# Mutating a nanobody against a UVR domain-containing protein

The target is a UVR domain-containing protein from Verrucomicrobiota, and this sequence may be just one domain of it. The site is a helical surface that mixes hydrophobic and charged side chains. Every structure and outcome here is computed, so binding is inferred throughout and never measured.

Target: MKSAYELAMERLQKGSPSVVLTAEQKAQLAEVDSSFNAKIAERKIFLSDQIKKAAASGKFDEVESLEKQLAADVRRLEEDCENKKENLRASWSTEN

Starting nanobody (VHH, 121 residues): QVQLQESGGGLVQAGGSLRLSCAASGRTSELLKMGWFRQAPGTEREFVAAINLLIDATYYADSVKGRFTISIDKAKNTVYLQMNSLKPEDTAVYYCAAAGEFGGVFSYDYWGQGTQVTVSS

The two are predicted to dock like this:
Amino acid sequence: MKSAYELAMERLQKGSPSVVLTAEQKAQLAEVDSSFNAKIAERKIFLSDQIKKAAASGKFDEVESLEKQLAADVRRLEEDCENKKENLRASWSTEN
Amino acid sequence: QVQLQESGGGLVQAGGSLRLSCAASGRTSELLKMGWFRQAPGTEREFVAAINLLIDATYYADSVKGRFTISIDKAKNTVYLQMNSLKPEDTAVYYCAAAGEFGGVFSYDYWGQGTQVTVSS
């Protein structure tokens, strides 16, 4: 049975999962960020084109609806990104 | 809360140029649009220009198209209004506005105190 001292020294040598992230853990979080940033950018491009067309046609009600849709879609994607990162962080704690 | 501070107003001759600035402070990361309005004495406040901060789309009143340009420096949280070919009819108090939601193309939640622009003949 390892002593409390030996267990403490092992934890210090390996770092704490809840405080210090490994290079692999940082890379996994960055991959999730990159994936959702790409989805957000695609959504912005698609809706920007529709907003410009509606504005050019004087369809101000459509512009309002499209801008609201844009904000909702970006907010949803940002929330999904954070949820995925939280699940990823939780998986690291469960393994330990 | 967002606070807006305009600057750059003044007296200019017809045909001249001015650049207005609006510095935003506070919880600016939540802002989705910013814009400029103006009001001359005895008139209603009228829309001048706006920018959608998510996609950088810009909108202009017909009376200023081709003469005024809205832009943003996101690092400074500052929106600008470049006003060229100024006319006496552009004389007004200019207000900066901002919103954290899209509640309509001309609907805004935060307002500056205004800056006077006077265009003389």
């Amino acid at each position: 049975m390892k002593s409390a001292y030996e267990l403490a020294m092992e934890r210090l040598q390996k770092g704490s999962p809840s405080v210090v992230l490994t290079a692999e853990q940082k890379a996994q979080l960055a991959e999730v960020d990159s994936s959702f940033n790409a989805k957000i950018a695609e959504r912005k491009i698609f809706l920007s084109d529709q907003i410009k067309k509606a504005a050019a046609s004087g369809k101000f009600d459509e512009v309002e609806s499209l801008e609201k849709q844009l904000a909702a879609d970006v907010r949803r994607l940002e929330e999904d990104c954070e949820n995925k990162k939280e699940n990823l962080r939780a998986s690291w704690s469960t393994e330990n | 809360q967002v606070q807006l501070q305009e600057s750059g107003g003044g007296l200019v001759q017809a045909g001249g140029s001015l650049r207005l600035s609006c510095a935003a402070s506070g919880r600016t990361s939540e802002l989705l649009k910013m814009g400029w309005f103006r009001q001359a004495p005895g008139t209603e406040r009228e829309f001048v220009a706006a920018i959608n901060l998510l996609i950088d789309a810009t909108y202009y009143a017909d009376s200023v198209k081709g003469r005024f340009t809205i832009s943003i420096d996101k690092a400074k949280n500052t929106v600008y209004l470049q006003m060229n070919s100024l006319k006496p009819e552009d004389t007004a108090v200019y207000y900066c506005a901002a919103a954290g939601e899209f509640g309509g193309v001309f609907s805004y939640d935060y307002w500056g105190q205004g800056t006077q622009v006077t265009v003389s003949s």

Numbering runs sequentially along each chain, with no antibody scheme. In the binder's CDR2, N52 and Y59 hydrogen-bond to target E67, and Y59 also rests on target I51. Binder L54 contacts target K44 and L70, as does I55, which also reaches S48. In CDR3, F102 lies against target E67 and A71, and V105 against target V63. Each mutant is made from the running best and compared with it.

## 1. V105→L

Binder V105, in CDR3, sits against target V63. Per the model, V105→L probably leaves affinity about where it is, so the starting design remains the running best.

Leucine finds no steady contact, while binder Y59 picks up target V63. The loss and the gain may cancel.

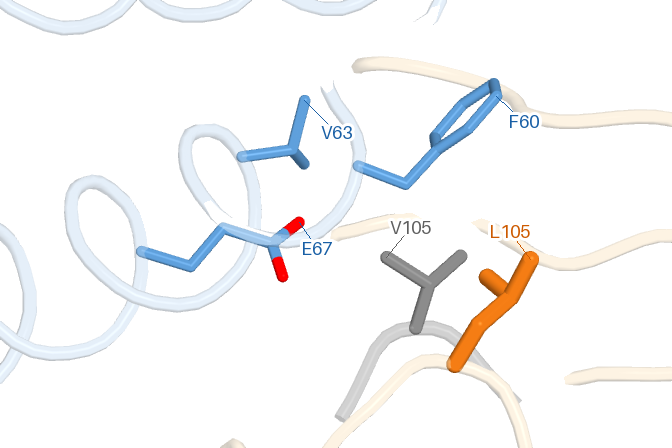
V105→L near target F60, V63 and E67, with the old side chain gray, the new one orange and target residues blue. Only one of the repeated predictions is pictured each time, with dashes for its possible hydrogen bonds; only those that persist from model to model count as bonds in the text.

## 2. A57→V

Binder A57, in CDR2, has no consistent contact with the target. The predicted consequence of A57→V is a gain in binding, and this mutant becomes the running best.

Valine reaches target K52, and binder Y59 gains contact with target V63. Lysine has a long hydrocarbon stem beneath its charge, which likely gives a small branched side chain something to lean on.

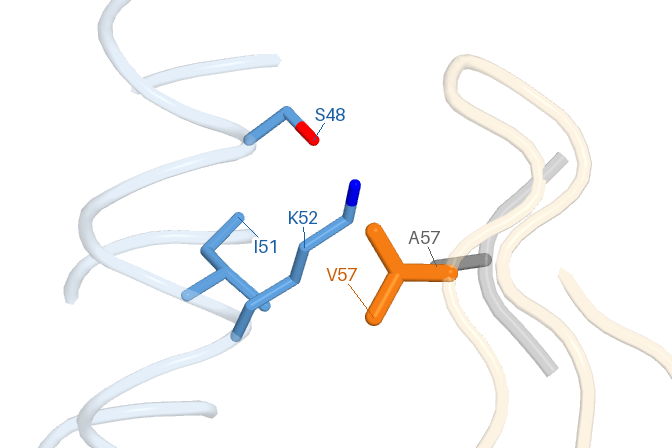
A57→V with target S48, I51 and K52.

## 3. V57→P

Binder V57 now leans on target K52. With V57→P, predicted binding weakens sharply, and valine stays.

The model finds no reliable way to dock this mutant. Proline is close to valine in size, but it restricts the backbone and lacks an amide hydrogen, so it may distort CDR2.

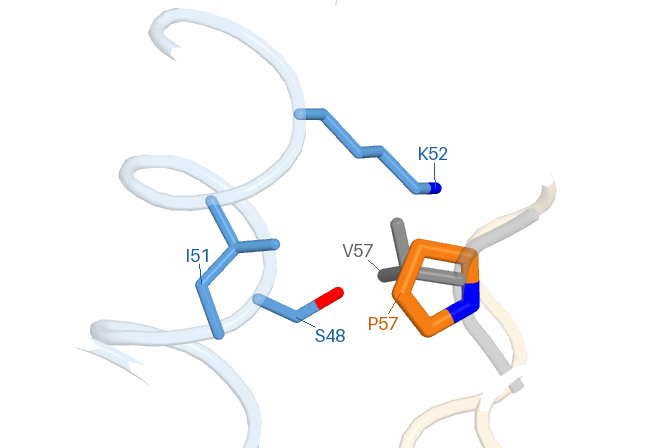
V57→P with target S48, I51 and K52.

## 4. L54→M and V105→L

Binder L54 touches target L70 and makes a backbone hydrogen bond to K44. Binder V105 currently contacts target F60 and V63. The double mutant should bind more avidly than the running best, and both mutations carry forward.

M54 gives up the hydrogen bond but spreads across target L70, A71 and V74, while L105 keeps only F60. A long, flexible methionine plausibly suits that hydrophobic patch. V105→L was neutral earlier, which points toward M54, though that test used a different background.

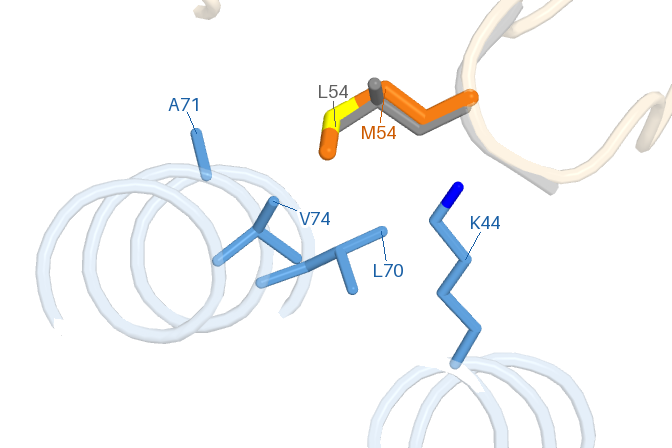
L54→M with target K44, L70, A71 and V74.

## 5. N52→Y, Y59→W and L105→W

Binder N52 and Y59 both hydrogen-bond to target E67. Y59 also lies against target I51, A55 and V63, and binder L105 against F60. Together these mutations are predicted to make the binder far less sticky, so none is kept.

No convincing complex emerges. Added bulk and disrupted bonding to E67 are both plausible causes, and this mutant cannot separate them.

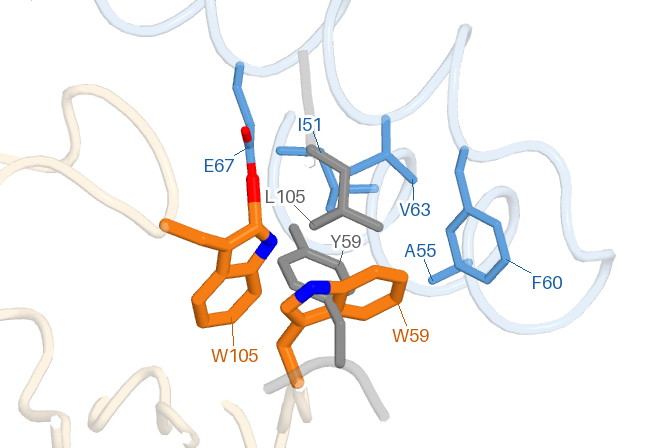
Y59→W and L105→W with target I51, A55, F60, V63 and E67.

## 6. Y59→W, F102→Y and G103→L

Binder Y59 bonds to target E67 amid I51, A55 and V63. In CDR3, F102 covers target E67 and A71, while G103 grazes E64 and K68. Compared with the running best, this mutant shows a large loss of predicted affinity and is dropped.

Its placement is uncertain. Y59→W, which removes the tyrosine hydroxyl, is shared with the previous mutant and so is a suspect, but the CDR3 mutations could also be responsible.

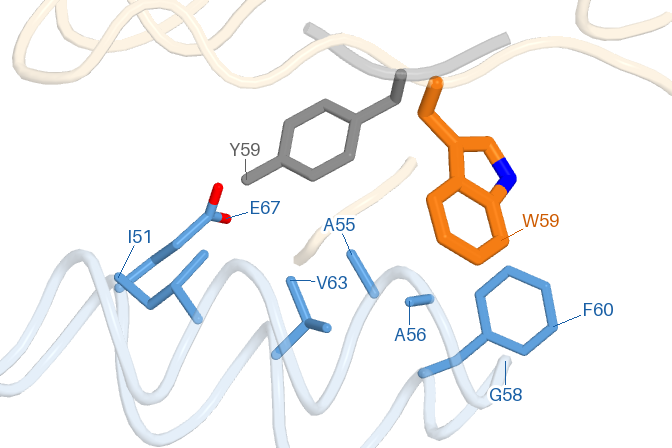
Y59→W with target I51, A55, F60, V63 and E67.

## 7. L31→I

Binder L31, in CDR1, makes no lasting contact with the target. Per the model, L31→I probably lowers affinity, so leucine stays.

Isoleucine makes no steady contact either, so the contacts don't explain the loss. Branching nearer the backbone might alter the loop's shape.

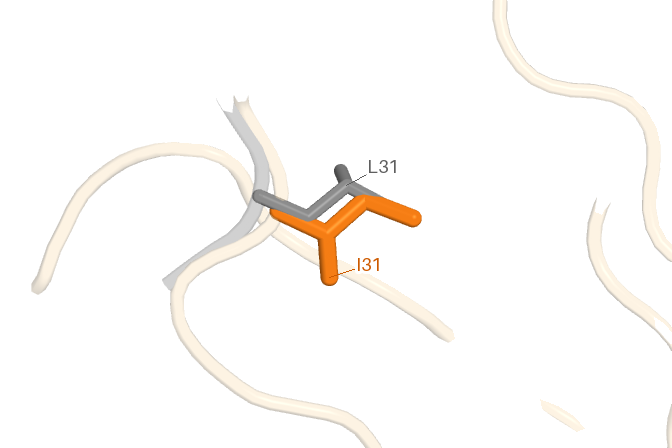
L31→I, with no target residue close enough to draw.

## 8. N52→D and Y59→K

Binder N52 and Y59 share target E67 as a hydrogen-bond partner, with Y59 also covering I51, A55 and V63. The computed effect of this pair is a large loss, and the running best stands.

The model cannot settle on a binding mode. Aspartate would put a negative charge beside E67. Lysine could in principle pair with that glutamate, but would be a poor substitute for the ring's packing.

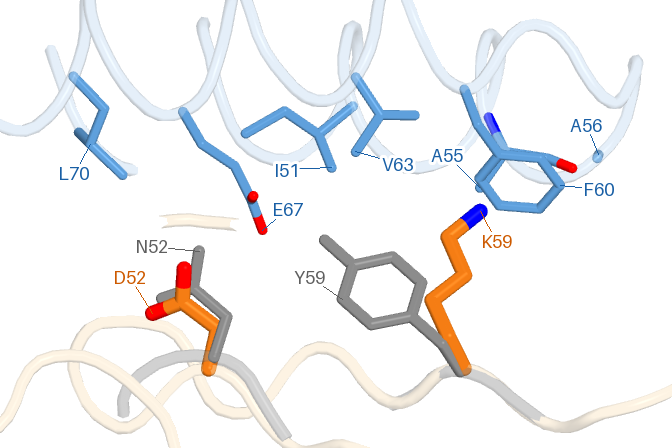
N52→D and Y59→K laid onto the earlier design's pose, with target I51, A55, V63, E67 and L70.

## 9. I55→S, V57→A and Y59→R

Binder I55 rests on target K44, S48 and L70, V57 on K52, and Y59 on I51, A55 and V63 while bonding to E67. With these mutations, modelled binding falls steeply, and all are discarded.

There is no trustworthy complex to inspect. Each mutation removes hydrophobic surface or adds charge, so together they probably undo much of CDR2's packing.

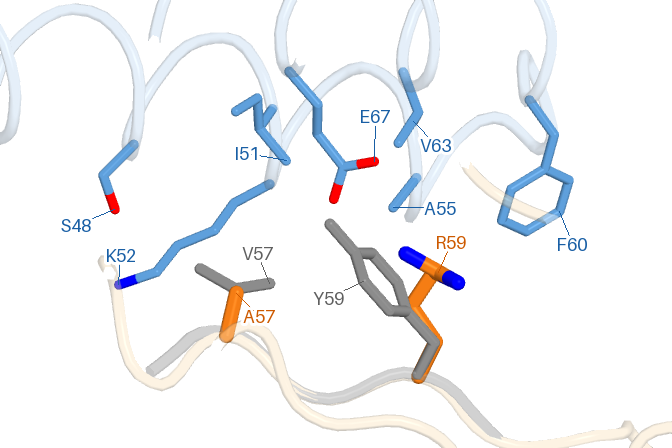
V57→A and Y59→R laid onto the earlier design's pose, with target S48, I51, K52, A55, V63 and E67.

## 10. F102→S

Binder F102 lies across target E67 and A71. The binder with F102→S is expected to bind far less avidly than the running best, so phenylalanine stays.

Serine holds no steady contact. Alanine's small side chain leaves room on the target helix for a bulky nonpolar partner, and serine is probably too short and polar to fill it.

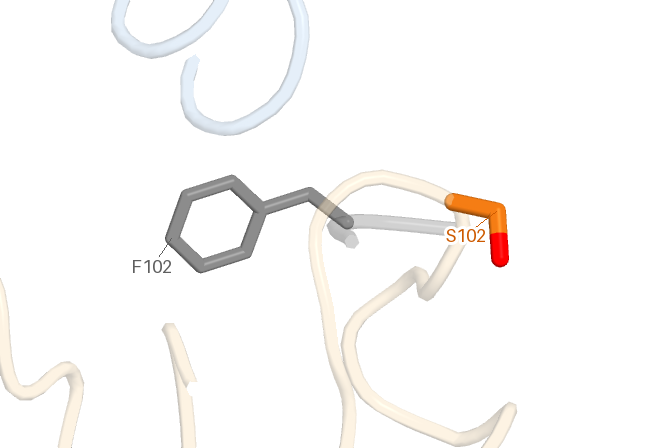
F102→S with the old binder laid onto the new pose, and no target residue close enough to draw.

## 11. V57→I, G103→H and L105→I

Binder V57 contacts target K52, G103 brushes E64 and K68, and L105 contacts F60. In the model, these mutations render the binder less sticky, and they are not carried forward.

I57 reaches target S48 and I51 as well as K52, while H103 and I105 touch what their predecessors did. The contacts don't account for the decline, which is a reminder that touching more residues need not mean fitting better.

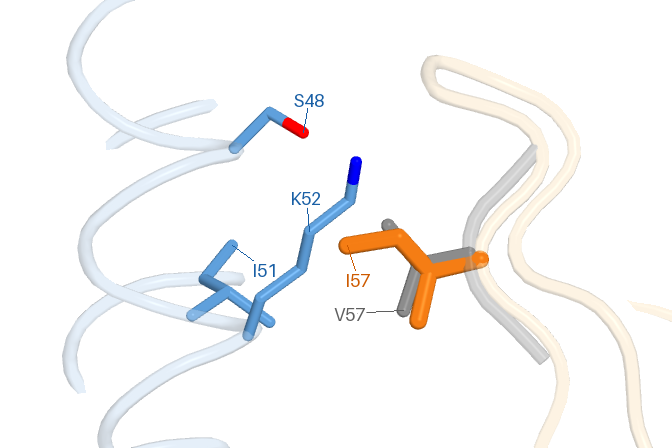
V57→I with target S48, I51 and K52.

## 12. G104→H

Binder G104, in CDR3, only skims target E64. Compared with the running best, G104→H shows essentially no change in predicted affinity, so glycine remains.

Histidine also just skims E64, although binder L105 gains a backbone hydrogen bond to that residue. The position seems to have room for a side chain without making much use of it.

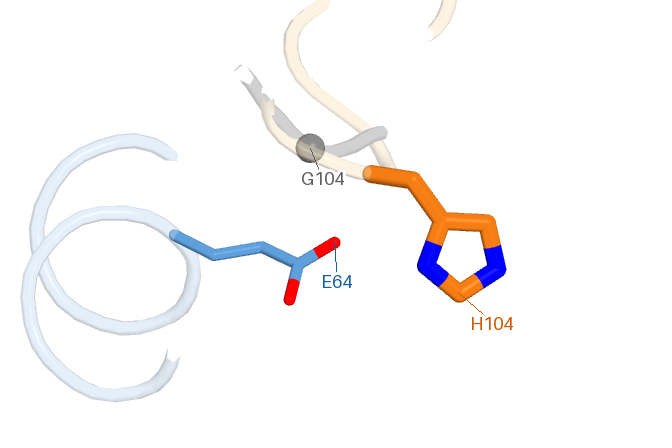
G104→H with target E64.

## 13. N52→R

Binder N52 donates a hydrogen bond to target E67. Per the model, N52→R probably cuts affinity drastically, and asparagine stays.

Arginine beside glutamate looks attractive on paper, yet no dependable complex forms. A space suited to a short amide may not accommodate such a long side chain, whatever its charge.

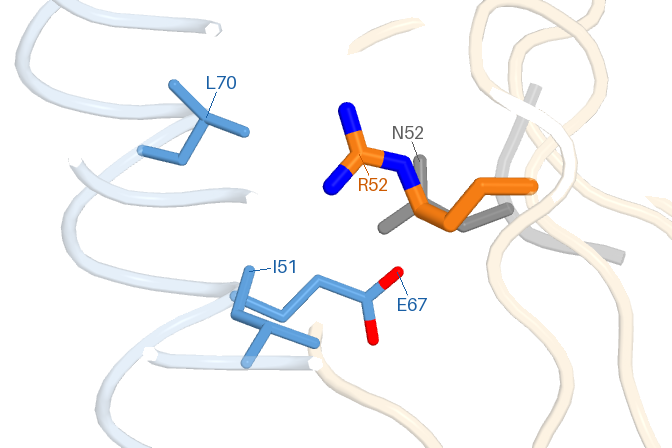
N52→R with target I51, E67 and L70.

## 14. M54→A and F102→V

Binder M54 covers target L70, A71 and V74, and F102 covers E67 and A71. The predicted result of this pair is a large loss of binding, so neither mutation is kept.

The docking is unresolved. Both mutations shrink side chains that meet around target A71, likely leaving that patch poorly covered, though their separate costs are unknown.

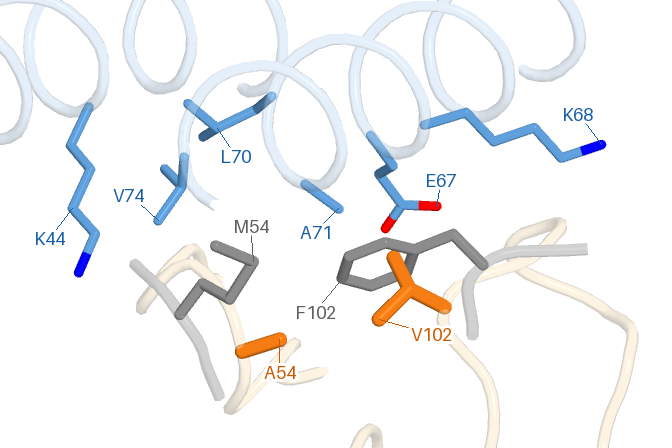
M54→A and F102→V with target E67, L70, A71 and V74.

## 15. N52→G

Here again the starting point is binder N52 and its hydrogen bond to target E67. With N52→G, predicted binding weakens greatly, and the running best is unchanged.

The model again gives no reliable placement. Glycine cannot crowd the site, so bulk alone can't explain this position's sensitivity. Taken with the arginine result, this suggests a need for a short side chain that bonds to E67, and perhaps braces CDR2 too.

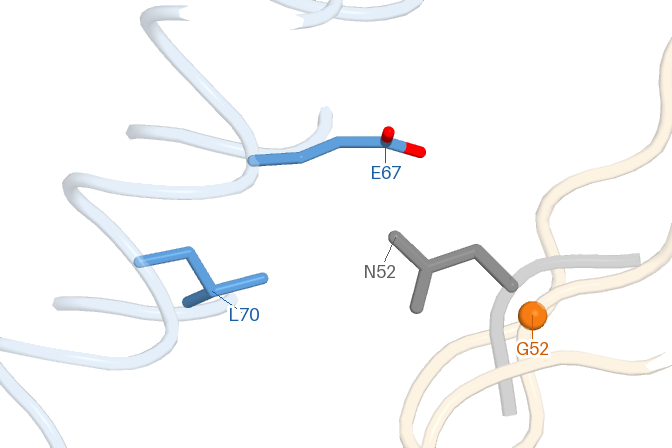
N52→G laid onto the earlier design's pose, with target E67 and L70.

## 16. G104→S, L105→F and F106→Y

Binder G104 grazes target E64, L105 sits on F60, and F106 has no steady contact. This mutant should, by prediction, bind far more avidly than the running best, and all three mutations carry forward.

F105 contacts target F60 and V63 and makes a backbone hydrogen bond to E64. S104 still only grazes E64, Y106 lightly touches F60, and binder Y59 now packs against F60 too. An aromatic cluster around target F60 is a likely explanation, but no single mutation can take the credit.

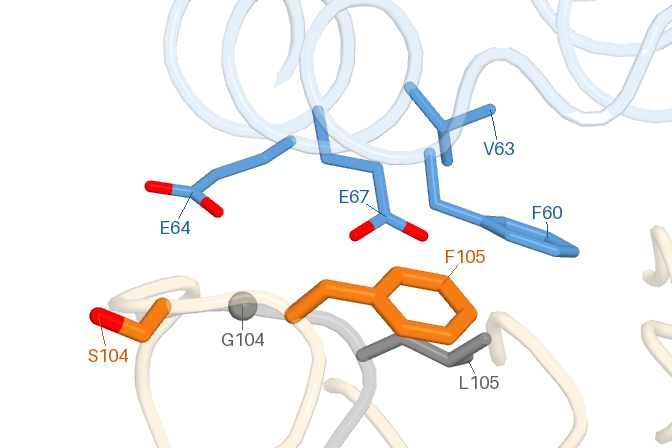
G104→S and L105→F with target F60, V63, E64 and E67.

## 17. F102→M

Binder F102 now lies against target E67, K68 and A71. F102→M leaves the binder about as sticky as before in the model, so phenylalanine is retained.

Methionine touches the same residues. Set beside the serine result, this suggests that the position needs a sizeable hydrophobic side chain, which need not be aromatic.

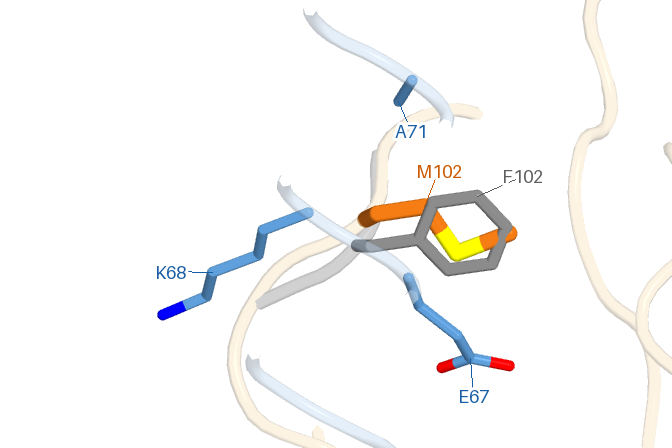
F102→M with target E67, K68 and A71.

## 18. K33→R, M54→L and F105→L

Binder K33, in CDR1, has no steady contact. M54 covers target L70, A71 and V74, while F105 contacts F60 and V63 and bonds through its backbone to E64. Compared with the running best, this mutant shows a large loss of computed affinity and is set aside.

R33 forms a salt bridge with target E67, but L54 keeps only L70 and L105 only F60. Binder Y59 also loses its packing against F60 and E67. The lost packing may outweigh the salt bridge, or arginine may itself disturb the arrangement around E67.

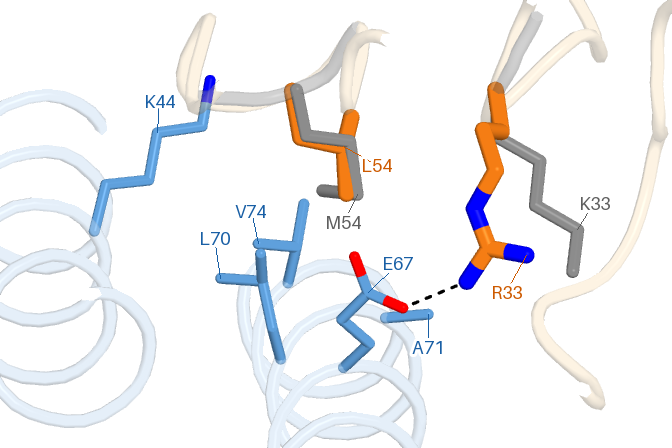
K33→R and M54→L with target K44, E67, L70, A71 and V74.

## 19. Y59→K, F102→V and G103→S

Binder Y59 lies against target I51, A55, F60, V63 and E67, and hydrogen-bonds to E67. F102 covers target E67, K68 and A71, and G103 brushes E64 and K68. Per the model, this combination probably lowers affinity a great deal, so the running best stands.

No credible complex is found. Removing two well-packed rings at once is a likely cause, though the contribution of G103→S is unknown.

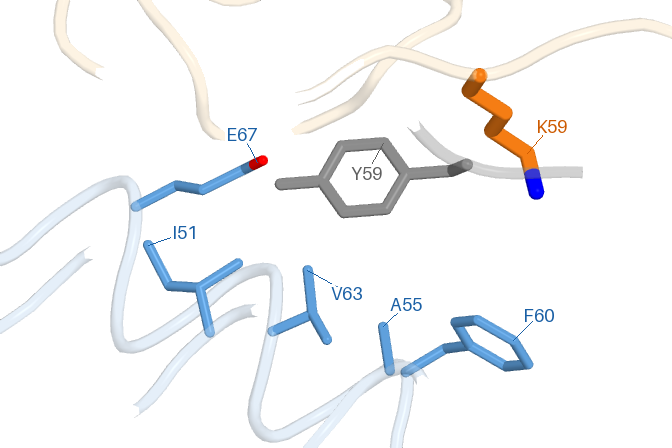
Y59→K with target I51, A55, F60, V63 and E67.

## What this target wants from a binder

The overall best is mutant 16, which differs from the start by L54→M, A57→V, G104→S, V105→F and F106→Y. It is predicted to bind far better than the starting design, with a confidently modelled interface.

Final design: QVQLQESGGGLVQAGGSLRLSCAASGRTSELLKMGWFRQAPGTEREFVAAINLMIDVTYYADSVKGRFTISIDKAKNTVYLQMNSLKPEDTAVYYCAAAGEFGSFYSYDYWGQGTQVTVSS

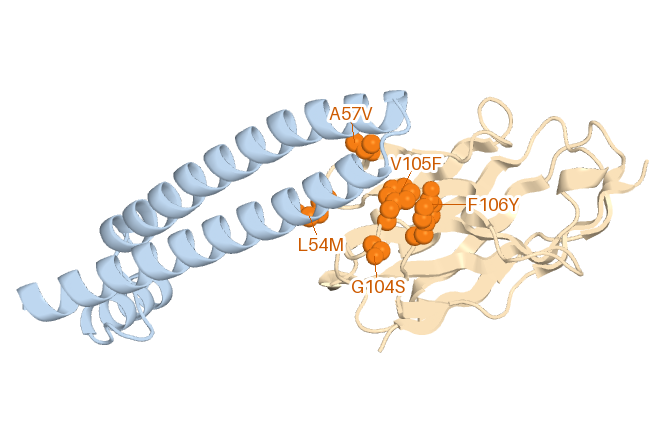
The whole final complex, with the target pale blue, the binder pale orange and side chains that differ from the start as orange spheres.

The predictions favor hydrophobic coverage of the helices around a polar anchor at target E67. Binder N52 and Y59 both hydrogen-bond to that glutamate. Position 52 appears to need its short amide. Position 59 appears to need tyrosine's ring and hydroxyl, although it was never mutated alone.

Elsewhere in the binder's CDR2, the favored design has flexible M54 over target L70, A71 and V74, hydrophobic I55 against K44, S48 and L70, and compact V57 against K52. In CDR3, position 102 prefers a large nonpolar side chain, phenylalanine or methionine, over target E67, K68 and A71. F105 covers target F60 and V63 while its backbone bonds to E64. Its neighbors S104 and Y106 touch only lightly, and their individual value is unknown.

The predictions argue against proline at binder position 57, serine at 102, arginine or glycine at 52, and even the mild swap to isoleucine at 31. They also disfavor combinations that shrink the hydrophobic side chains or trade them for charges. Every mutant that placed a new charged residue near target E67 is predicted to bind much more weakly, including the one that forms a salt bridge.